# Shaping a minibinder for a DUF3830 protein

The target is a DUF3830 family protein from an Actinomycetes bacterium, and the sequence used here may be just one domain of it.

Target sequence: MRVQDEIVFRFLDEGVAASARLLREREAPETCRVVLDALPAAGLARHGIYSGSEVYLVLPVLLAPPREHATTIVGPGDVGFLTVEKGSGYGIEENYSEVCWFYDLDATPSMPEGPIAVNVFARLYDADAFFAVCRRMRLEGAKRLEIARA

Starting binder, a helical miniprotein of 71 residues: SIKDRLKKQLTNHFSLLPELMELIKKLFDSTDKAEQKSALKQIKAIIKEKDFDDPEFTDHQAKFIKEIAIN

The two are predicted to dock like this:
Amino acid sequence: MRVQDEIVFRFLDEGVAASARLLREREAPETCRVVLDALPAAGLARHGIYSGSEVYLVLPVLLAPPREHATTIVGPGDVGFLTVEKGSGYGIEENYSEVCWFYDLDATPSMPEGPIAVNVFARLYDADAFFAVCRRMRLEGAKRLEIARA
Amino acid sequence: SIKDRLKKQLTNHFSLLPELMELIKKLFDSTDKAEQKSALKQIKAIIKEKDFDDPEFTDHQAKFIKEIAIN
């Protein structure tokens, strides 16, 4: 059986991409499985405004993997998954789920209420050019992004 | 506190935008709710003008910020 080991993040307008290795054998097998099954996914990636160096993409479908490899402590290249339930906080009017990634040392996955744990399920590598695009989103705003199987 | 942390995070995020820095200070530090609400409205307008977020998502995030900073 062929094992899918990587996913690719691509900023569609900038033409910049990076691969991430899936942590599917030990750390986050169920998160990797449900995310892979939902790819390709595309939309407007947005820079987090209370999580430091974080960019995220809200998925068009609701995924709810169990807590796996969940942590508030992340570093450059970590890719996390978060499910938010309707009514779980201020202004949450529907269930949603997102893929988030962290591109520098000053990141803590957070909702406005404070740090939250995300399932770290992949790691970006050789991503300096990709991170440079993420970094300038603080000035340039949302960007079209696709996540796909490698 | 949750409020102090949120102020710090928004300040760090928007540190390159001086117009937002003054409004963030008013939003979190003022004791006048009308002044806080006015500051939040202006922050939302600037964020929308710079196209940082989808207009619907911007309203959603503003609801989060309002509930923490003002209430």

The target's site takes in a strand and loop from Arg46 to Gly52, nearby Tyr56 and Val58, a stretch from Tyr90 to Glu98, a proline-bearing loop from Ser110 to Pro115, and a helix end from Met137 to Ala142.

Each round mutates the best design so far, called the parent. Every structure and every change in binding comes from prediction, with nothing measured.

## Round 1: R5K/L10A/L16V

What happens when three binder side chains shrink? The variant scores far below the parent, with no reliable bound structure. In the parent, Arg5 hydrogen bonds to target Ser110 and lies against Gly114 and Pro115. Leu16 rests on target Leu139, while Leu10 only grazes Ile49. Shorter replacements may fail to reach these partners.

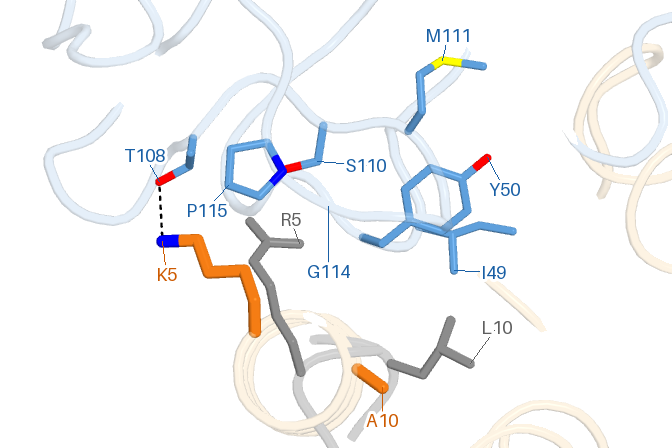
R5K and L10A near target Ile49, Ser110 and Pro115, with old side chains gray, new ones orange and target residues blue. In every panel, a dashed line is a polar contact in that particular model; the text follows the consensus of the predictions, so the two can differ.

## Round 2: H13E/H60F

Can glutamate and phenylalanine replace two histidines? The predicted loss is large, and no convincing complex forms. The parent's His13 and His60 hydrogen bond to the target backbone at Gly48 and Gly91. Phenylalanine cannot hydrogen bond, and charged glutamate is a poor partner for backbone carbonyls, so either could be responsible.

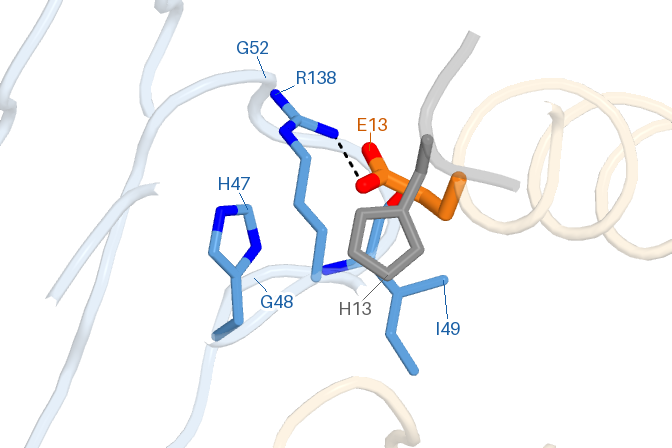
H13E beside target His47, Gly48 and Ile49.

## Round 3: L17R/F52T/I65K/I68E

How does the binder take four polar replacements? It is predicted to bind far worse, and its placement becomes uncertain. Of the original residues, only Phe52 makes substantial contact, against target Arg138, Leu139 and Gly141. Losing that ring is one plausible cause, and stripping hydrophobic residues from helix 4 could also unsettle the fold.

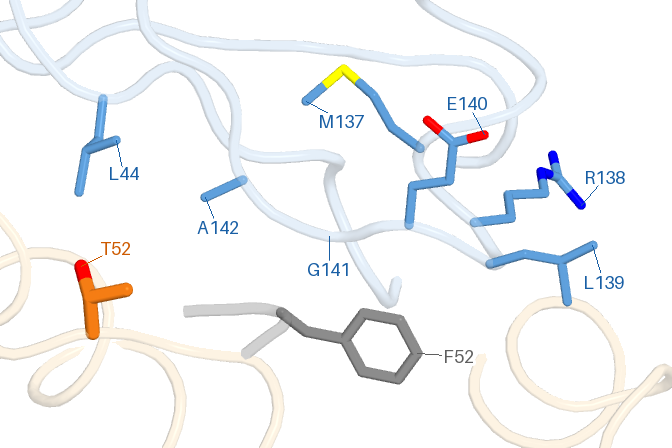
F52T, laid onto the parent's pose, near target Arg138, Leu139 and Gly141.

## Round 4: H13N/H60R

What about asparagine and arginine for those histidines? This pair scores above the parent and takes its place. Binder Asn13 keeps contact with target Ile49 but gives up His47 and the Gly48 bond. Arg60 preserves the bond to target Gly91 and packs against Glu93 in place of Ile92. Both can donate hydrogen bonds, which may suit this exposed backbone, though the contacts do not clearly explain the gain.

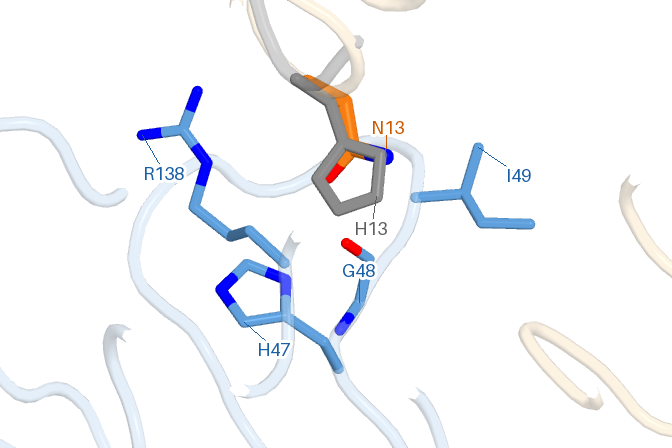
H13N beside target His47, Gly48 and Ile49.

## Round 5: L17H/K41D/Q61D

What do a histidine and two aspartates bring? They give a large predicted gain, and all three carry forward. Binder His17 retains leucine's contact with target Leu139 and adds a hydrogen bond to the Arg138 backbone. Asp61 keeps glutamine's bond to target Tyr50 and its Pro112 contact, and now packs against the tyrosine too. Position 41 makes no lasting contact either way.

Meanwhile, binder Phe57 shifts from target Ile92 onto Tyr56, Val58 and Tyr96. This resettling may matter as much as any one mutation.

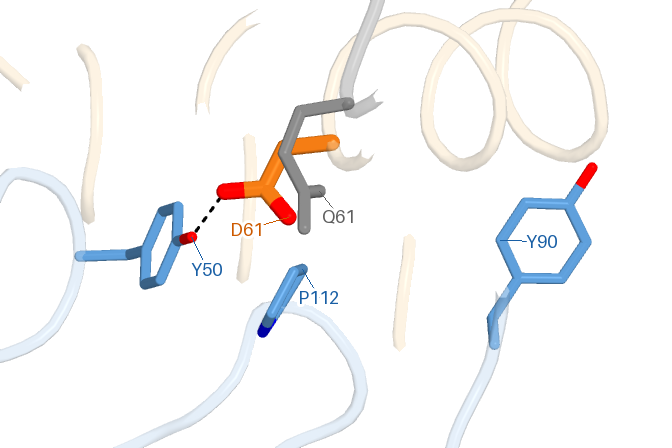
Q61D with target Tyr50, Tyr90 and Pro112.

## Round 6: I2K/F14W/L16I/F52Y

Do larger aromatics help, alongside lysine and isoleucine? The design scores far below the parent. Binder Trp14, Ile16 and Tyr52 all meet target Arg138, but positions 16 and 52 let go of Leu139. Lys2 has no stable partner, and binder Arg5 loses its bond to target Ser110. The new contacts appear to be poor compensation.

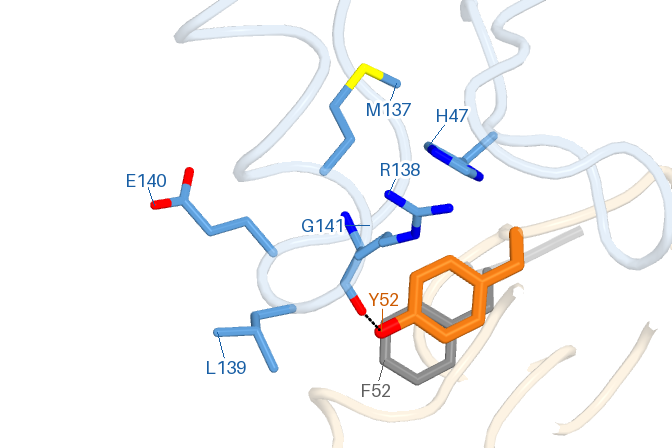
F52Y near target Arg138, Leu139 and Gly141.

## Round 7: R5L/Q9L

How do two leucines fare in helix 1? Predicted binding drops sharply, leaving no dependable pose. The parent's Arg5 bonds to target Ser110, and Gln9 lies against Tyr50. Branched leucine has no polar tip and may fit these surfaces poorly.

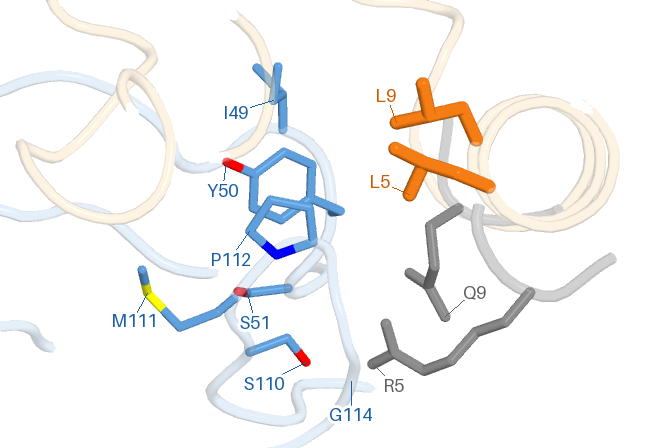
R5L and Q9L, laid onto the parent's pose, near target Tyr50, Ser110 and Pro112.

## Round 8: R5F/F52L/D54H/E67K

What follows from changing helix 1, a loop and helix 4 together? The variant is predicted to bind better and becomes the parent. Binder Phe5 gives up arginine's hydrogen bond but spreads across target Ser110, Pro112, Gly114 and Pro115, a natural match because aromatic rings stack well on proline. His54 packs against target Arg46 and bonds to Tyr56 through its backbone, where aspartate barely reached either.

Binder Leu52 only brushes the target, and Lys67 loses glutamate's bond to target Tyr90. The gains seem to outweigh these losses, but no mutation can take sole credit.

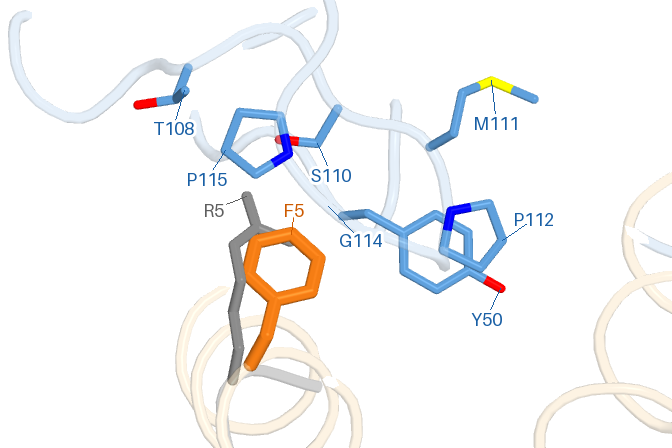
R5F against target Ser110, Pro112, Gly114 and Pro115.

## Round 9: I47M/F64M

Does methionine suit positions 47 and 64? The pair scores below the parent. Binder Met47 makes firmer contact with target Ile49, and Met64 touches the same Tyr90, Pro112 and Glu113 as phenylalanine. A flexible chain may fill that space less well than a flat ring. Binder His54 also loses its bond to target Tyr56.

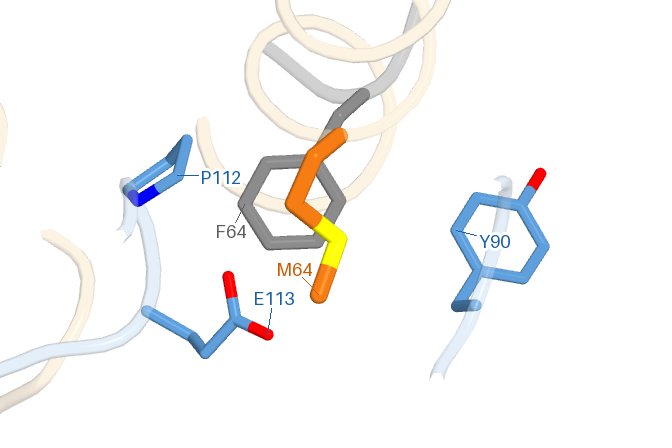
F64M among target Tyr90, Pro112 and Glu113.

## Round 10: N13T/D53L/F57Y

How do threonine, leucine and tyrosine compare with the parent's residues? They bring a large predicted loss. Binder Asn13, which in this parent bonds to the target backbone at Gly48 and Gly52, gives way to a threonine bonded to Ile49. Leu53 cannot make aspartate's bond to target Tyr56, while Tyr57 keeps phenylalanine's partners. The disrupted polar contacts look the likelier cause.

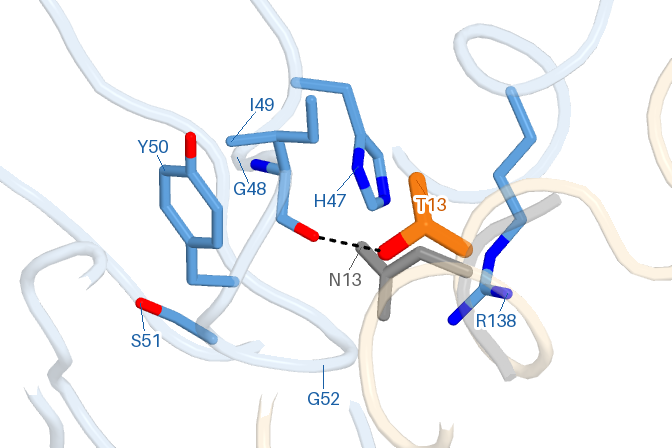
N13T beside target Gly48, Ile49 and Gly52.

## Round 11: Q9K/D51E/F57H

What changes with lysine, glutamate and histidine here? The variant scores about level with the parent, which stays. Binder Lys9 still packs on target Tyr50 but loses the bond to its backbone. Glu51 drops the salt bridge to target Arg46 while holding Ala142. His57 trades contact with target Val58 for a hydrogen bond to Tyr56. These changes may offset one another, or each may matter little.

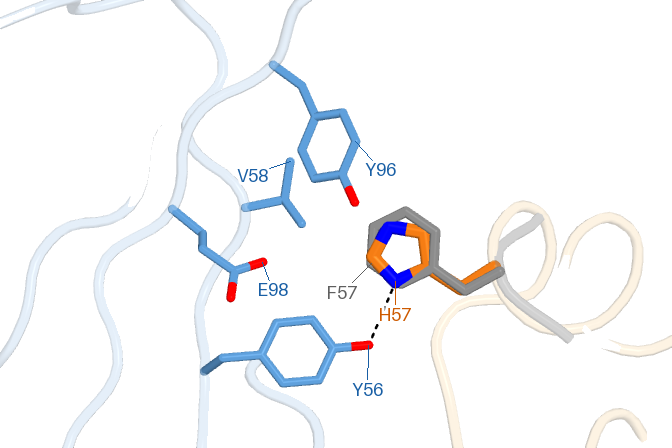
F57H near target Tyr56, Val58 and Tyr96.

## Round 12: F5R/H17R/D61T

What if arginine returns to position 5, with changes at 17 and 61? Predicted binding is essentially unchanged, and the parent is kept. Binder Arg5 recovers the bond to target Ser110, and Arg17 bonds to the backbone of Leu139 where histidine used Arg138. Thr61 keeps its packing but loses the bond to target Tyr50. So Phe5 does not appear essential, and Arg17 alone probably does not explain round 3.

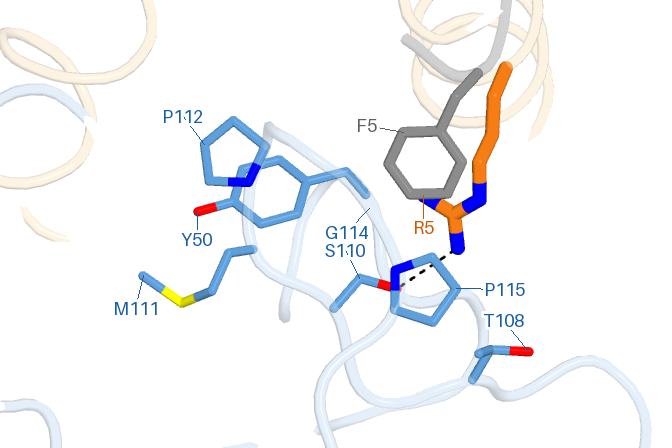
F5R near target Ser110, Gly114 and Pro115.

## Round 13: L6I/F57M/R60L

Do three aliphatic replacements hold up? The design is predicted to bind much worse. Binder Ile6 keeps leucine's contacts with target Tyr50 and Pro112, but Met57 loses Tyr56 and Val58. Leu60 gives up the parent's contact with target Ile92 and its hydrogen bond to Tyr96. Helix 4 seems to lose much of its grip.

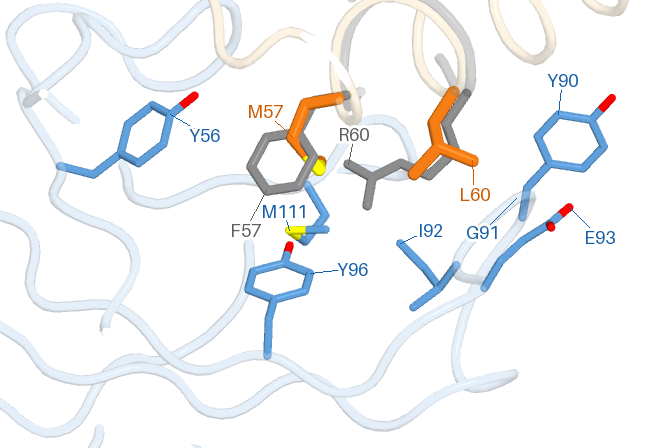
R60L and F57M near target Tyr56, Gly91, Ile92 and Tyr96.

## Round 14: L16F/F64L

Can a leucine and a phenylalanine trade places? The swap scores far below the parent. Binder Phe16 adds contact with target Arg138, but neighboring His17 comes off Leu139, perhaps crowded out. Leu64 keeps its partners with less surface to offer. As in round 9, removing that ring accompanies a predicted loss.

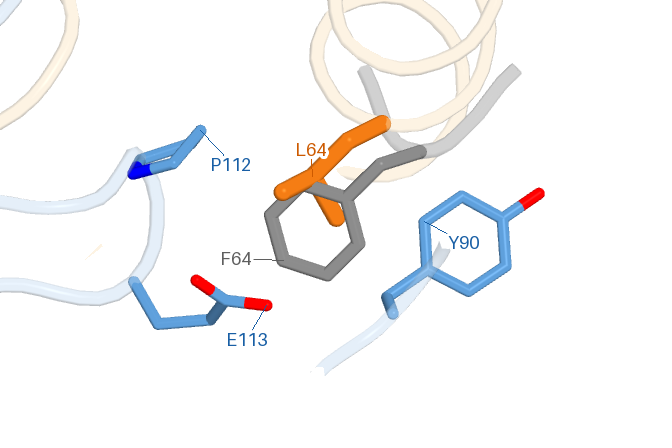
F64L among target Tyr90, Pro112 and Glu113.

## Round 15: F5W/L6K/H17F/K50T

What comes of two new aromatics, a lysine and a threonine? The predicted loss is steep, with no trustworthy complex. Binder Lys6 puts a charge where leucine met target Tyr50 and Pro112, and Trp5 may be too bulky. Phe17 cannot make histidine's backbone bond, while Lys50 had only skimmed the target. The causes cannot be separated.

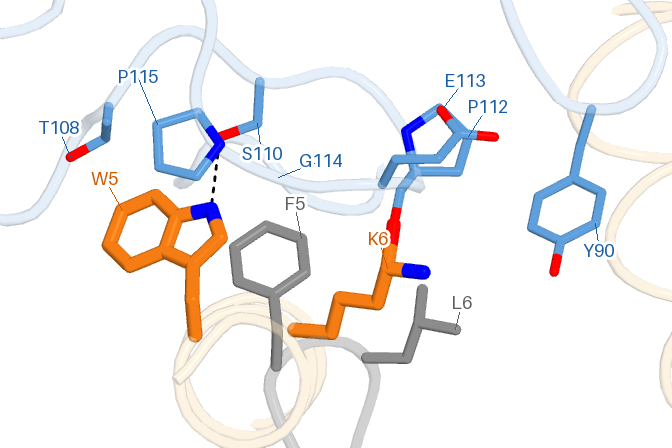
F5W and L6K near target Ser110, Pro112 and Pro115.

## Round 16: H17L/D53W

How does the original Leu17 do with tryptophan at 53? The pair scores well below the parent, a large loss. Both binder residues keep their packing, on target Leu139 and Ile49 respectively, but the bonds to the Arg138 backbone and Tyr56 disappear. Hydrophobic contact alone seems insufficient at one or both positions.

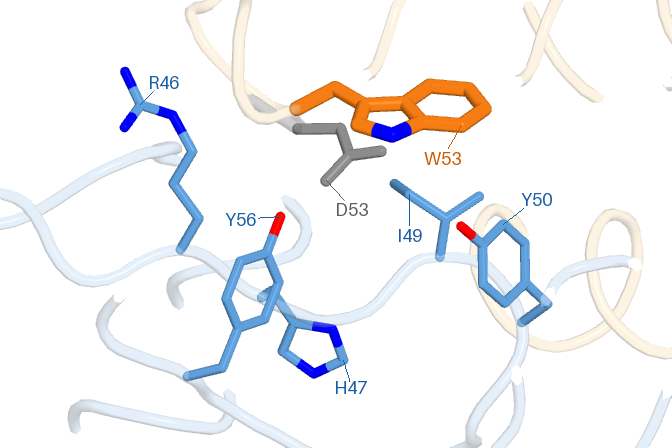
D53W beside target Arg46, Ile49 and Tyr56.

## Round 17: F14V/R60N/F64H

Will valine, asparagine and histidine serve in place of larger residues? Binding is predicted to be far worse, and the binder has no settled position. The parent's Phe14 covers target Ile49, Arg60 reaches Tyr96, and Phe64 sits between Tyr90 and Pro112. Smaller side chains could leave gaps at all three.

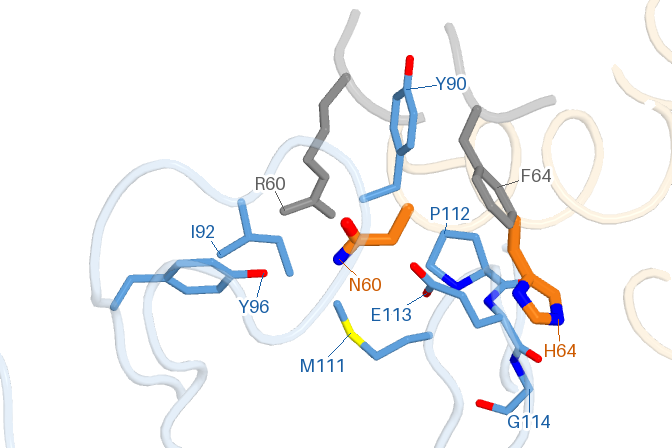
F64H and R60N, laid onto the parent's pose, near target Tyr90, Tyr96 and Pro112.

## Round 18: F5H/L16Y/D51Y/H54Y

What do a histidine and three tyrosines offer? They score far below the parent. Binder His5 bonds to target Ser110 but leaves Pro112, and Tyr54 trades Tyr56 for the His47 backbone. Tyr16 and Tyr51 both bond to the target's Arg138 backbone, while position 51 abandons Arg46 and Ala142. Helix 1 also loses some hold on target Tyr50, suggesting that the added bulk shifts the binder.

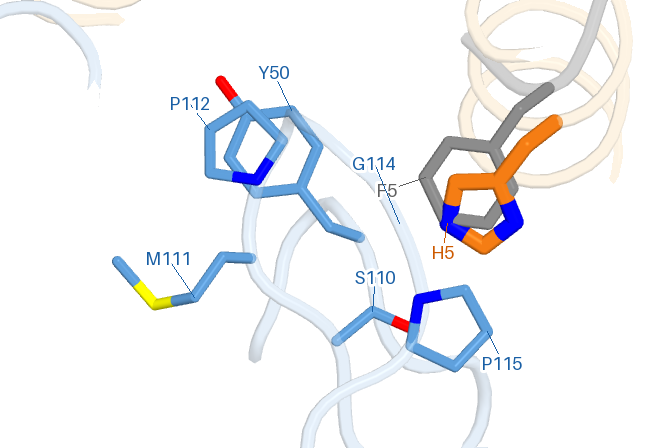
F5H near target Ser110, Gly114 and Pro115.

## The best design and what this target wants

The best design comes from round 8 and carries R5F/H13N/L17H/K41D/F52L/D54H/H60R/Q61D/E67K. It is predicted to bind far better than the start, with a confidently modelled interface.

Final sequence: SIKDFLKKQLTNNFSLHPELMELIKKLFDSTDKAEQKSALDQIKAIIKEKDLDHPEFTDRDAKFIKKIAIN

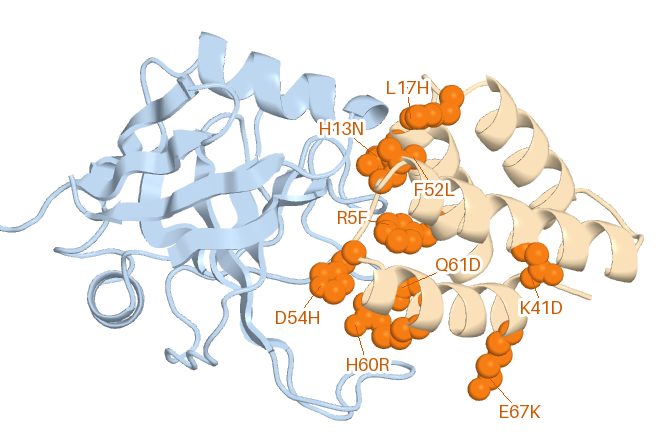
The final complex, with the target pale blue, the binder pale orange and side chains that differ from the start as orange spheres.

Since mutations came in groups, each position's preference is an inference. For packing, the predictions favor phenylalanine or arginine at binder position 5 against the target's proline loop, and Leu6 and Leu10 on target Tyr50. They also favor Phe14 on target Ile49, Leu16 on Leu139, phenylalanine or histidine at 57 beside Tyr56 and Tyr96, and Phe64 between Tyr90 and Pro112.

Polar residues appear just as important. The favored binder offers Asn13 to the target's Gly48 and Gly52 backbone, histidine or arginine at 17 to the helix end, Asp53 and His54 to Arg46 and Tyr56, and a long Arg60 to Tyr96. Position 51 suits an acid beside target Ala142, and 61 a small polar residue beside Tyr50.

The predictions argue against hydrophobic replacements at binder positions 17, 53 and 60, removing the ring at 64, and changing Leu16. Extra bulk around target Arg138 also fares poorly, even when it adds hydrogen bonds.